# Designing an antibody Fv against a Mydovirus DUF2829 domain-containing protein

Target sequence, possibly a single domain of the protein: MKNVNALLEKAEKLVWAEIEKKVTKILLNERNAARGFICCMGGYFWIDSNGDAIDDRAWMNPVFNIFDKYDDAFKLTGIGWRWDLVNGEVVKTTDW

Starting Fv: VH: QVQLVQSGAEVKKPGSSVKVSCKSSGGTLRNYIVSWVRQAPGQGLDWMGGIVPINGKTAYAQKFQGRVTISADIFSNTAYMELNSLTSEDTAVYFCARRSLDYRRQGEGVWGQGTTVTVSS VL: QSALTQPPAVSGTPGQRVTISCSGSDSNDKIVLVNWYQQFPGTAPKLLIYSNNKRPSVVPDRFSGSKSGTSASLAISGLQSEDEAEYYCAALGDNYKVWVFGGGTQLTVL

Here is the predicted structure of the unmutated complex.
Amino acid sequence: MKNVNALLEKAEKLVWAEIEKKVTKILLNERNAARGFICCMGGYFWIDSNGDAIDDRAWMNPVFNIFDKYDDAFKLTGIGWRWDLVNGEVVKTTDW
Amino acid sequence: QVQLVQSGAEVKKPGSSVKVSCKSSGGTLRNYIVSWVRQAPGQGLDWMGGIVPINGKTAYAQKFQGRVTISADIFSNTAYMELNSLTSEDTAVYFCARRSLDYRRQGEGVWGQGTTVTVSS
Amino acid sequence: QSALTQPPAVSGTPGQRVTISCSGSDSNDKIVLVNWYQQFPGTAPKLLIYSNNKRPSVVPDRFSGSKSGTSASLAISGLQSEDEAEYYCAALGDNYKVWVFGGGTQLTVL
């Protein structure tokens, strides 16, 4: 049991590392539309420059496909994390 | 189908605490948002707080901060809401609800049947 | 977000379109995601609209939602007698942490 839990935790960290990489790339590439990506009590969604949730867009798919792929098994330990575009740079916040 | 079954009605004295359970069958709670909402007699809905069980992250409405503790046991697939220092103003029906973390898919939200808590001397 | 304002009551006749408004009480309090719920006496609320304008598959398409700035609206077209109920909006505030319900709107079908 200990070895299985350690493997699951490692796999989960790798999935979140991939999510973070794609979120960062999207925020830099889509900066005219997206200002942040938020994992919170409202769920996970993108926000625009007004702080409003953005309706579905194709450029979101690289991230949402990861969530869709890793369903109930081990997703979303990153609840309480957000990434924001601040002065042209992506800033991750994990304690909010 | 997913069902949320809550613990039975409770009668409490002022100053005591209550802990309501919300057990899911037919689906997991672990990676969903579980919210607690109450409704006093003849009144509207009042969001108390929520939890994402897999990492224990919680949020509480300011009105209840300091008096409410929301928790979950992923192994028993059960969420809990504990409210302390009860007064007659806490007499209400307490609901749990589960919804997806994917804001695009929250249409599959499920509510428990409600738990009546009566606070009287 | 400290509170959401809804009209306490609205009415309509069968076949009409009615709207129920939902707004933040402070013009600086933005609402991010809005849900709408229907509640009959003695029952748990039922989700009608989530994420501003999305409808669960089991909800008839005569229910629709929209959001603009600090306000939101539920529209019910083709009003039916069984639509007589209490309706609540709920919104995620601009801190992205807490939900707040509106005070509720009693819909009467005349």

The site spans a strand surface around target I38, F45 and I47, a loop carrying M41, and a largely helical stretch with acidic D68 and D72 and hydrophobic F64, L76 and I79. VL faces the strands, while VH covers M41 and the helical side.

Binder residues carry a VH or VL prefix, and all others belong to the target. Numbering is sequential along each chain. Each variant is compared with the parent sequence, the best design so far. All structures and outcomes here are computed predictions, not experimental measurements.

## The CDR-H2 edge and the acidic helix

VH T58L replaces a threonine that only grazes M41. Predicted binding is essentially unchanged, and the mutation is not kept. The leucine finds no lasting contact, which suggests that this position contributes little.

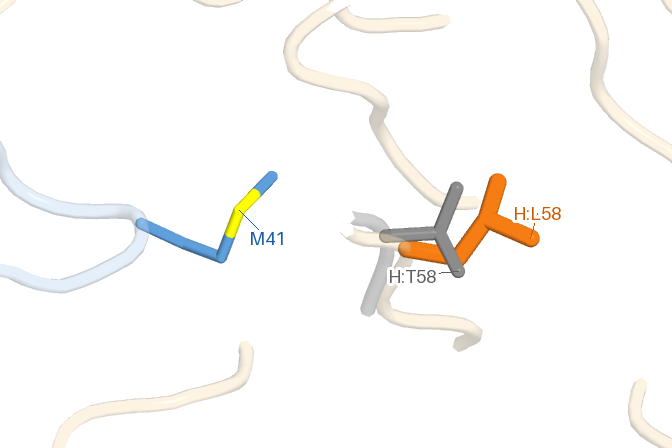
VH T58L beside M41, with the old side chain gray, the new one orange and target residues blue. The close-ups each come from a single predicted structure, whose polar contacts are dashed; the text counts only contacts that most of the models share.

VH R105S removes a CDR-H3 arginine that forms a salt bridge with D68. The variant ranks better and becomes the parent sequence. Serine makes no steady contact, but VH I33 gains packing on L76 and VH L101 on G43, while several hydrogen bonds shift or disappear. Because VH R104 also pairs with D68, the second arginine may be dispensable, and its removal may let the loops settle differently.

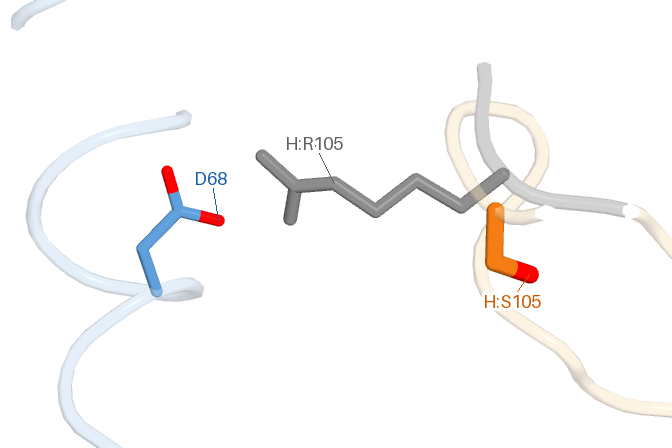
VH R105S beside target D68.

## The CDR1 loops and the strand surface

VH R30W + VH G50P + VL L33N changes an arginine that pairs with D71 and rests on A73, a glycine at the fringe of M41, and a leucine lying against F45 and A53. Predicted binding is much weaker. The tryptophan keeps only the A73 contact, the proline meets M41, and the asparagine trades hydrophobic packing for a hydrogen bond to the G42 backbone. Lost packing, the missing salt bridge or backbone strain from proline could each contribute.

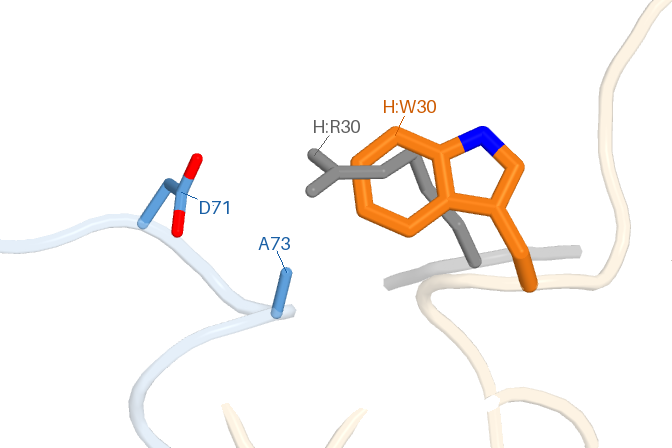
VH R30W with target D71 and A73.

VL Y96P replaces the CDR-L3 tyrosine nestled among I38, F45, I47 and R82. This variant ranks far worse, and the Fv cannot be placed reliably on the target. Proline probably lacks the reach to cover this patch and may also distort the loop.

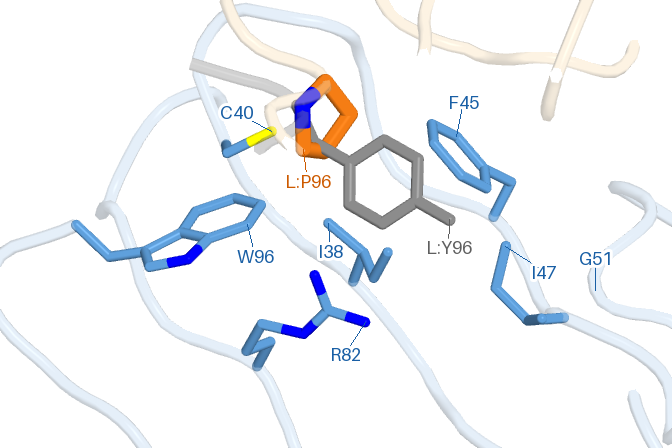
VL Y96P with target residues including I38, F45, I47 and R82.

## The surface around M41, L76 and I79

VH V52I + VH I54V + VH K57H alters CDR-H2, where the valine contacts M41, L76 and I79, the isoleucine brushes A73 and L76, and the lysine lies against I79. The combination outperforms the parent sequence in silico, and all three mutations are carried forward. VH I52 keeps the same partners, VH V54 settles on L76, and VH H57 covers I79 and G80. Elsewhere, VH R104 gains a hydrogen bond to N61. A closer fit to this nonpolar surface is plausible, though no single mutation can be credited.

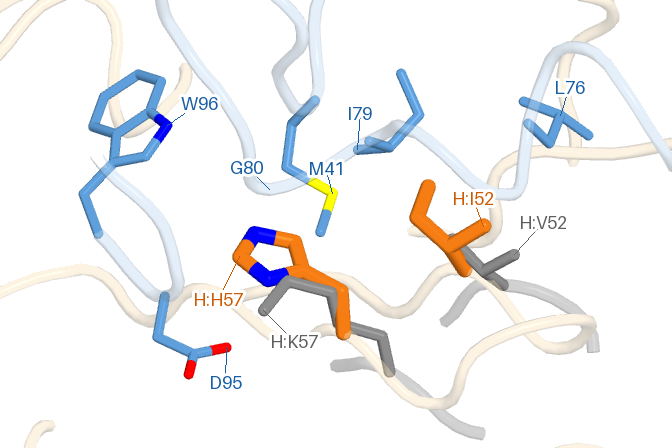
VH V52I and VH K57H with target residues including M41, L76, I79 and G80.

VH N55W + VH H57T + VL K97L replaces an asparagine hydrogen-bonded to the T77 backbone, the histidine on I79 and G80, and a lysine against target W96. Predicted binding is greatly reduced. No dependable model of the complex emerges, so the cause is unclear, although exchanging a small hydrogen-bonding side chain for bulky tryptophan is one candidate.

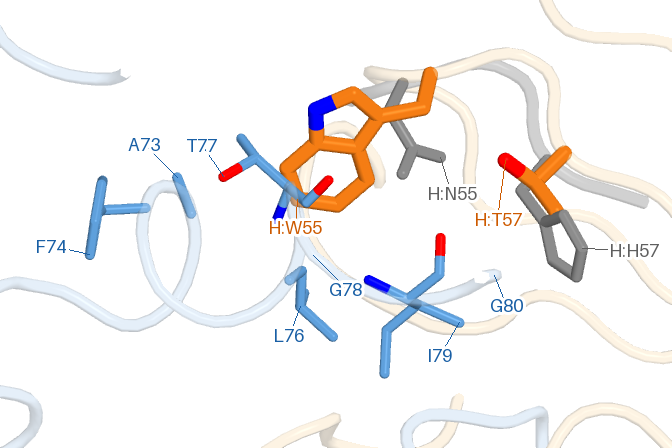
VH N55W and VH H57T laid onto the parent sequence's pose, near target L76, T77, I79 and G80.

VL K97W changes only the lysine resting on target W96. It is computed to be strongly unfavorable. The tryptophan nevertheless touches C40, M41, G80 and W96 and hydrogen-bonds to the W96 backbone. Meanwhile VH I33 loses L76, VH A59 loses M41, and VH D102 approaches the like-charged D68. The large ring may win its local contacts by displacing VH.

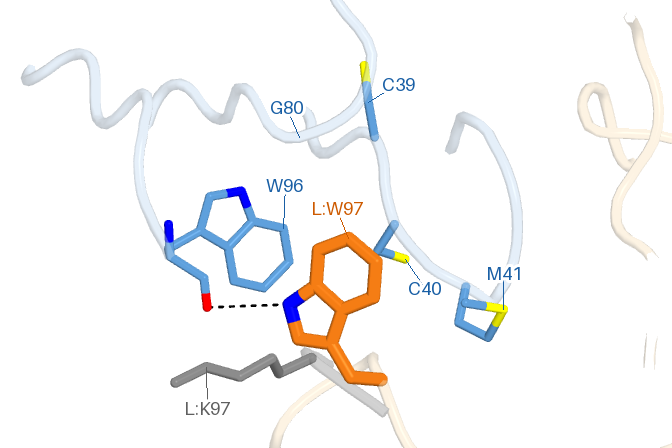
VL K97W with target C39, C40, M41, G80 and W96.

VH I52V + VH H57F + VL V32I changes the isoleucine on M41, L76 and I79, the histidine on I79 and G80, and a valine on F45. The variant ranks about the same and is not adopted. VH V52 lets go of M41 while VH F57 picks it up, and VL I32 only skims the F45 area. Small gains and losses may cancel.

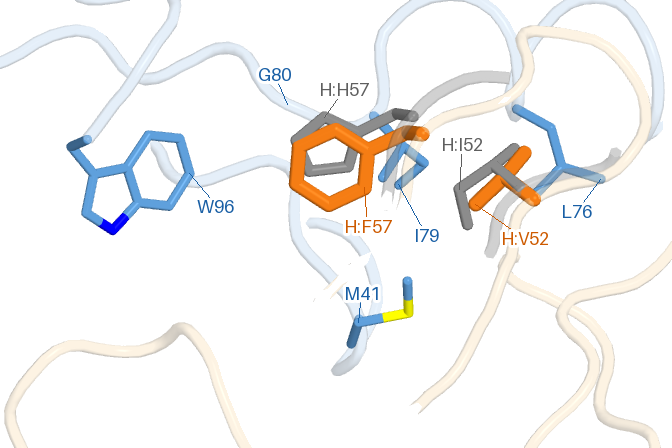
VH I52V and VH H57F with target M41, L76, I79, G80 and W96.

## The strand patch and the helical face

VH R30F + VH R104Y + VL Y96I involves both sides of the site. VH R30 rests on A73, and VH R104 engages N61, F64 and D68. VL Y96 contacts I38, F45, I47, R82 and target W96 and hydrogen-bonds to the G51 backbone. The variant underperforms by a wide margin in silico, with no reliable bound arrangement. Losing the D68 salt bridge and the VL tyrosine could both matter, but their effects cannot be separated.

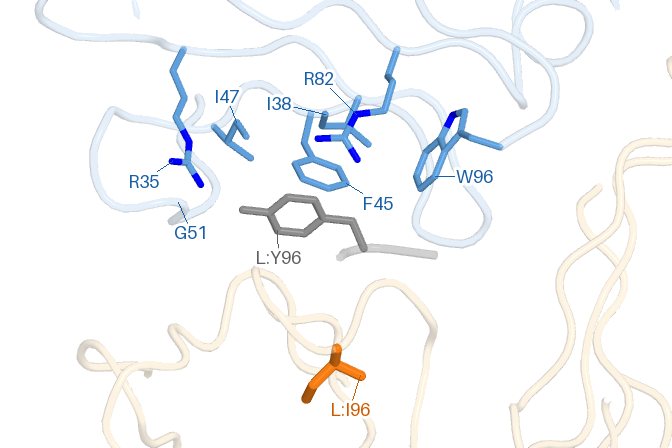
VL Y96I laid onto the parent sequence's pose, near target I38, F45, I47 and G51.

VL Y96P recurs in the current parent sequence, replacing the tyrosine that covers the strand patch and bonds to G51. Predicted binding is again much weaker. This time the proline can be placed, touching only C40 and target W96, and CDR-H1 loses contacts with A73 and L76. The tyrosine seems to help position the whole Fv.

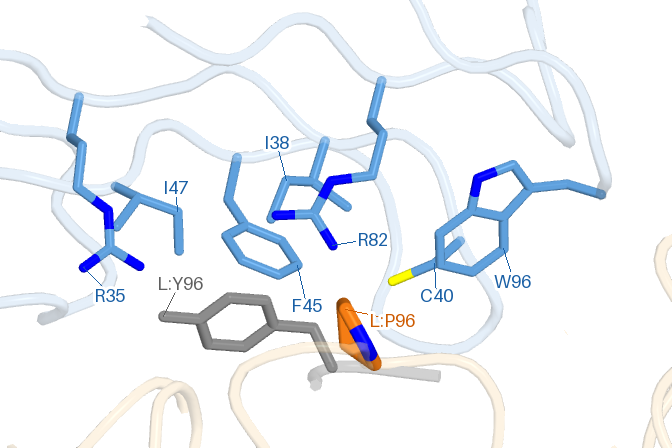
VL Y96P with target residues including I38, C40, F45 and W96.

VH I33K + VH R104K + VL L33Y replaces the isoleucine on M41 and L76, the arginine on N61, F64 and D68, and the leucine on F45 and A53. It ranks far worse, and its placement is too uncertain to read contacts from. Burying a lysine between hydrophobic M41 and L76 could be costly, though the other mutations may share the blame.

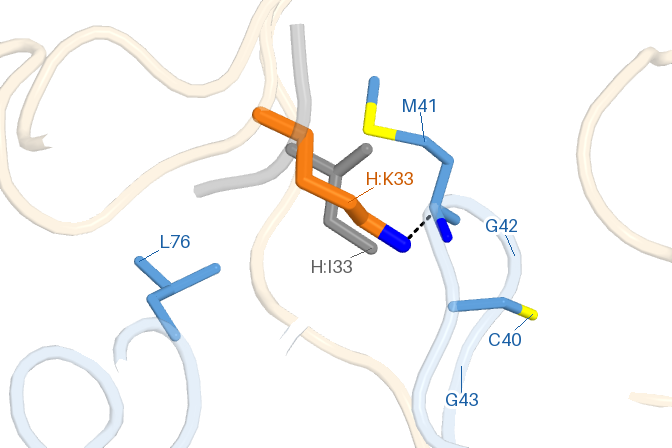
VH I33K with target C40, M41, G42, G43 and L76.

VH R30M + VH I33Q + VH A59V changes the arginine on A73, the isoleucine on M41 and L76, and an alanine on M41. Predicted binding is reduced. The methionine scarcely reaches L76, the glutamine hydrogen-bonds to the M41 backbone, and the valine retains M41. The new polar bond may not repay the lost hydrophobic packing. VH R104 also loses its bond to N61, so the cause remains uncertain.

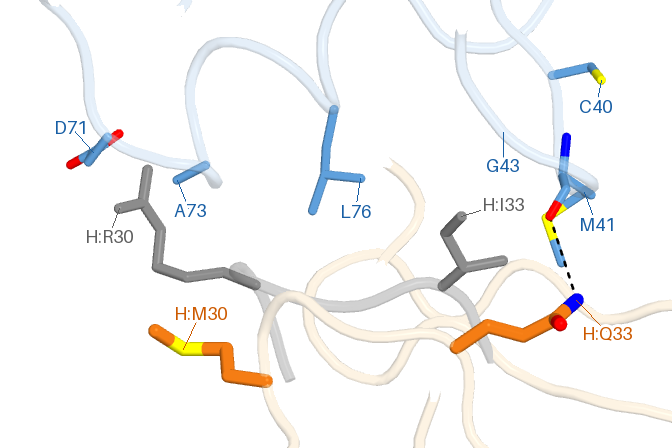
VH I33Q and VH R30M with target residues including M41, A73 and L76.

VL Y96R puts a long, charged side chain in place of the tyrosine on the strand patch and G51. The mutation is computed to be highly unfavorable. Arginine preserves the hydrogen bond to the G51 backbone but none of the packing. Together with the proline variants, this suggests that the broad aromatic ring matters and that the hydrogen bond alone is insufficient.

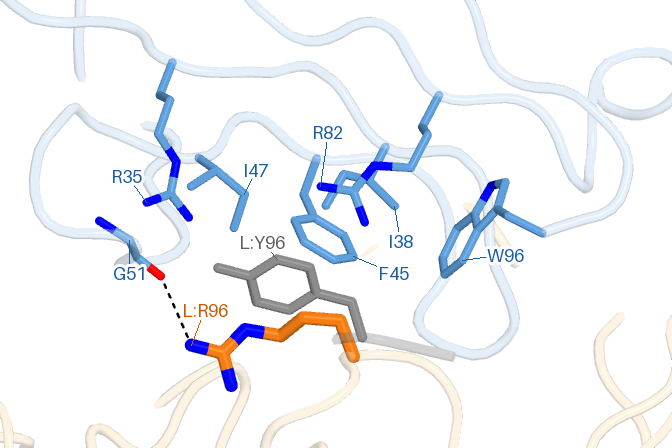
VL Y96R with target residues including I38, F45, I47, G51 and R82.

VH R104D + VL L33E + VL Y96V replaces the arginine paired with D68, the leucine on F45 and A53, and the same tyrosine. The variant ranks far worse and yields no trustworthy complex. Aspartate may repel D68, glutamate may suit the nonpolar surface poorly, and valine is probably too short to stand in for tyrosine.

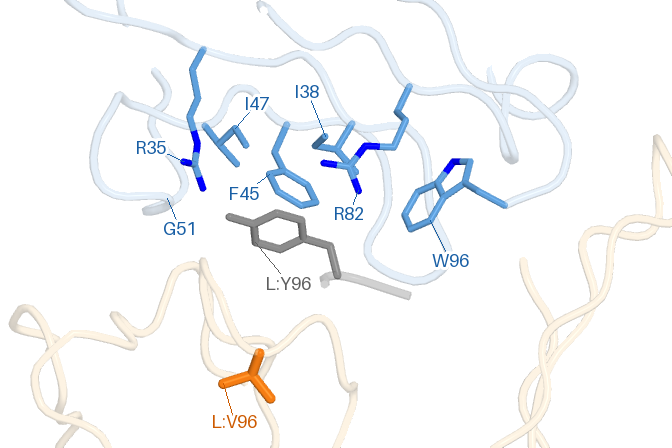
VL Y96V laid onto the parent sequence's pose, near target I38, F45, I47 and R82.

## The CDR-H2 tip at L76 and T77

VH V54P changes the valine resting on L76. Predicted binding is about unchanged, so the parent sequence keeps valine. Proline contacts both A73 and L76, suggesting that either compact nonpolar residue fits this turn.

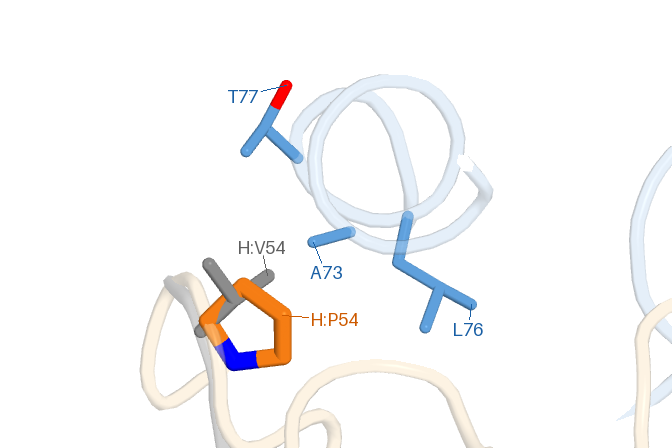
VH V54P with target A73, L76 and T77.

VH N55G removes the side chain of the asparagine bonded to the T77 backbone. The variant underperforms in silico. Glycine holds no steady contact, and neighboring VH V54 loses L76. The asparagine probably secures the loop tip, which glycine would leave more flexible.

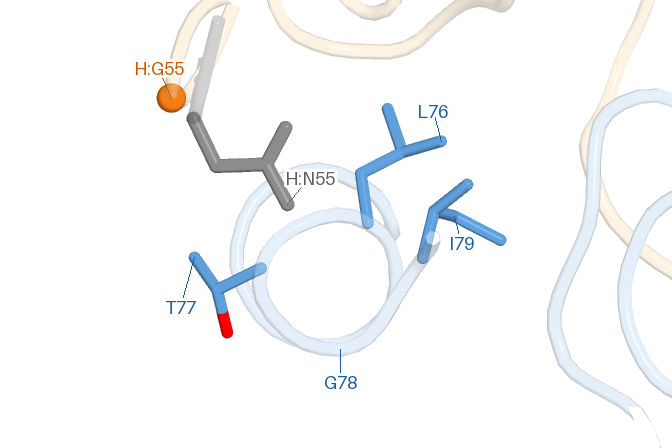
VH N55G with target L76, T77, G78 and I79.

## The whole interface

The best design carries VH V52I + VH I54V + VH K57H + VH R105S. It ranks better than the starting Fv, and its interface is predicted with confidence.

Final Fv: VH: QVQLVQSGAEVKKPGSSVKVSCKSSGGTLRNYIVSWVRQAPGQGLDWMGGIIPVNGHTAYAQKFQGRVTISADIFSNTAYMELNSLTSEDTAVYFCARRSLDYRSQGEGVWGQGTTVTVSS VL: QSALTQPPAVSGTPGQRVTISCSGSDSNDKIVLVNWYQQFPGTAPKLLIYSNNKRPSVVPDRFSGSKSGTSASLAISGLQSEDEAEYYCAALGDNYKVWVFGGGTQLTVL

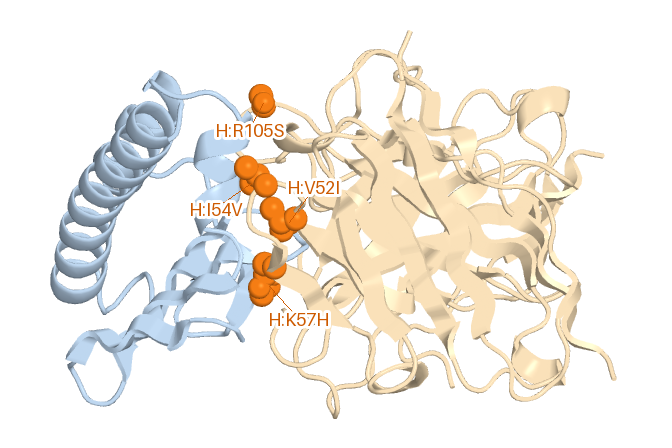
The final complex, with the target pale blue, the binder pale orange and side chains that differ from the start as orange spheres.

On the strand side, the predictions most clearly favor tyrosine at VL 96, spread over I38, F45 and I47 and bonded to G51. Nonpolar VL V32, VL L33 and VL L92 complete the cover of F45. Around M41, L76 and I79, they favor aliphatic residues at VH 33 and VH 52, a compact nonpolar one at VH 54, and asparagine at VH 55 for the T77 backbone. Histidine or phenylalanine appears acceptable at VH 57. At the acidic helix, they favor arginine at VH 104 paired with D68, and serine over a second arginine at VH 105. Of these preferences, only those at VL 96, VH 54, VH 55 and VH 105 rest on single mutations.

The predictions disfavor proline or arginine at VL 96, tryptophan in place of VL K97, and glycine at VH 55. Combinations that put polar or charged residues at VH 33 or VL 33 also fare poorly. Extra contacts at one position appear to be worth little when they unsettle the packing elsewhere.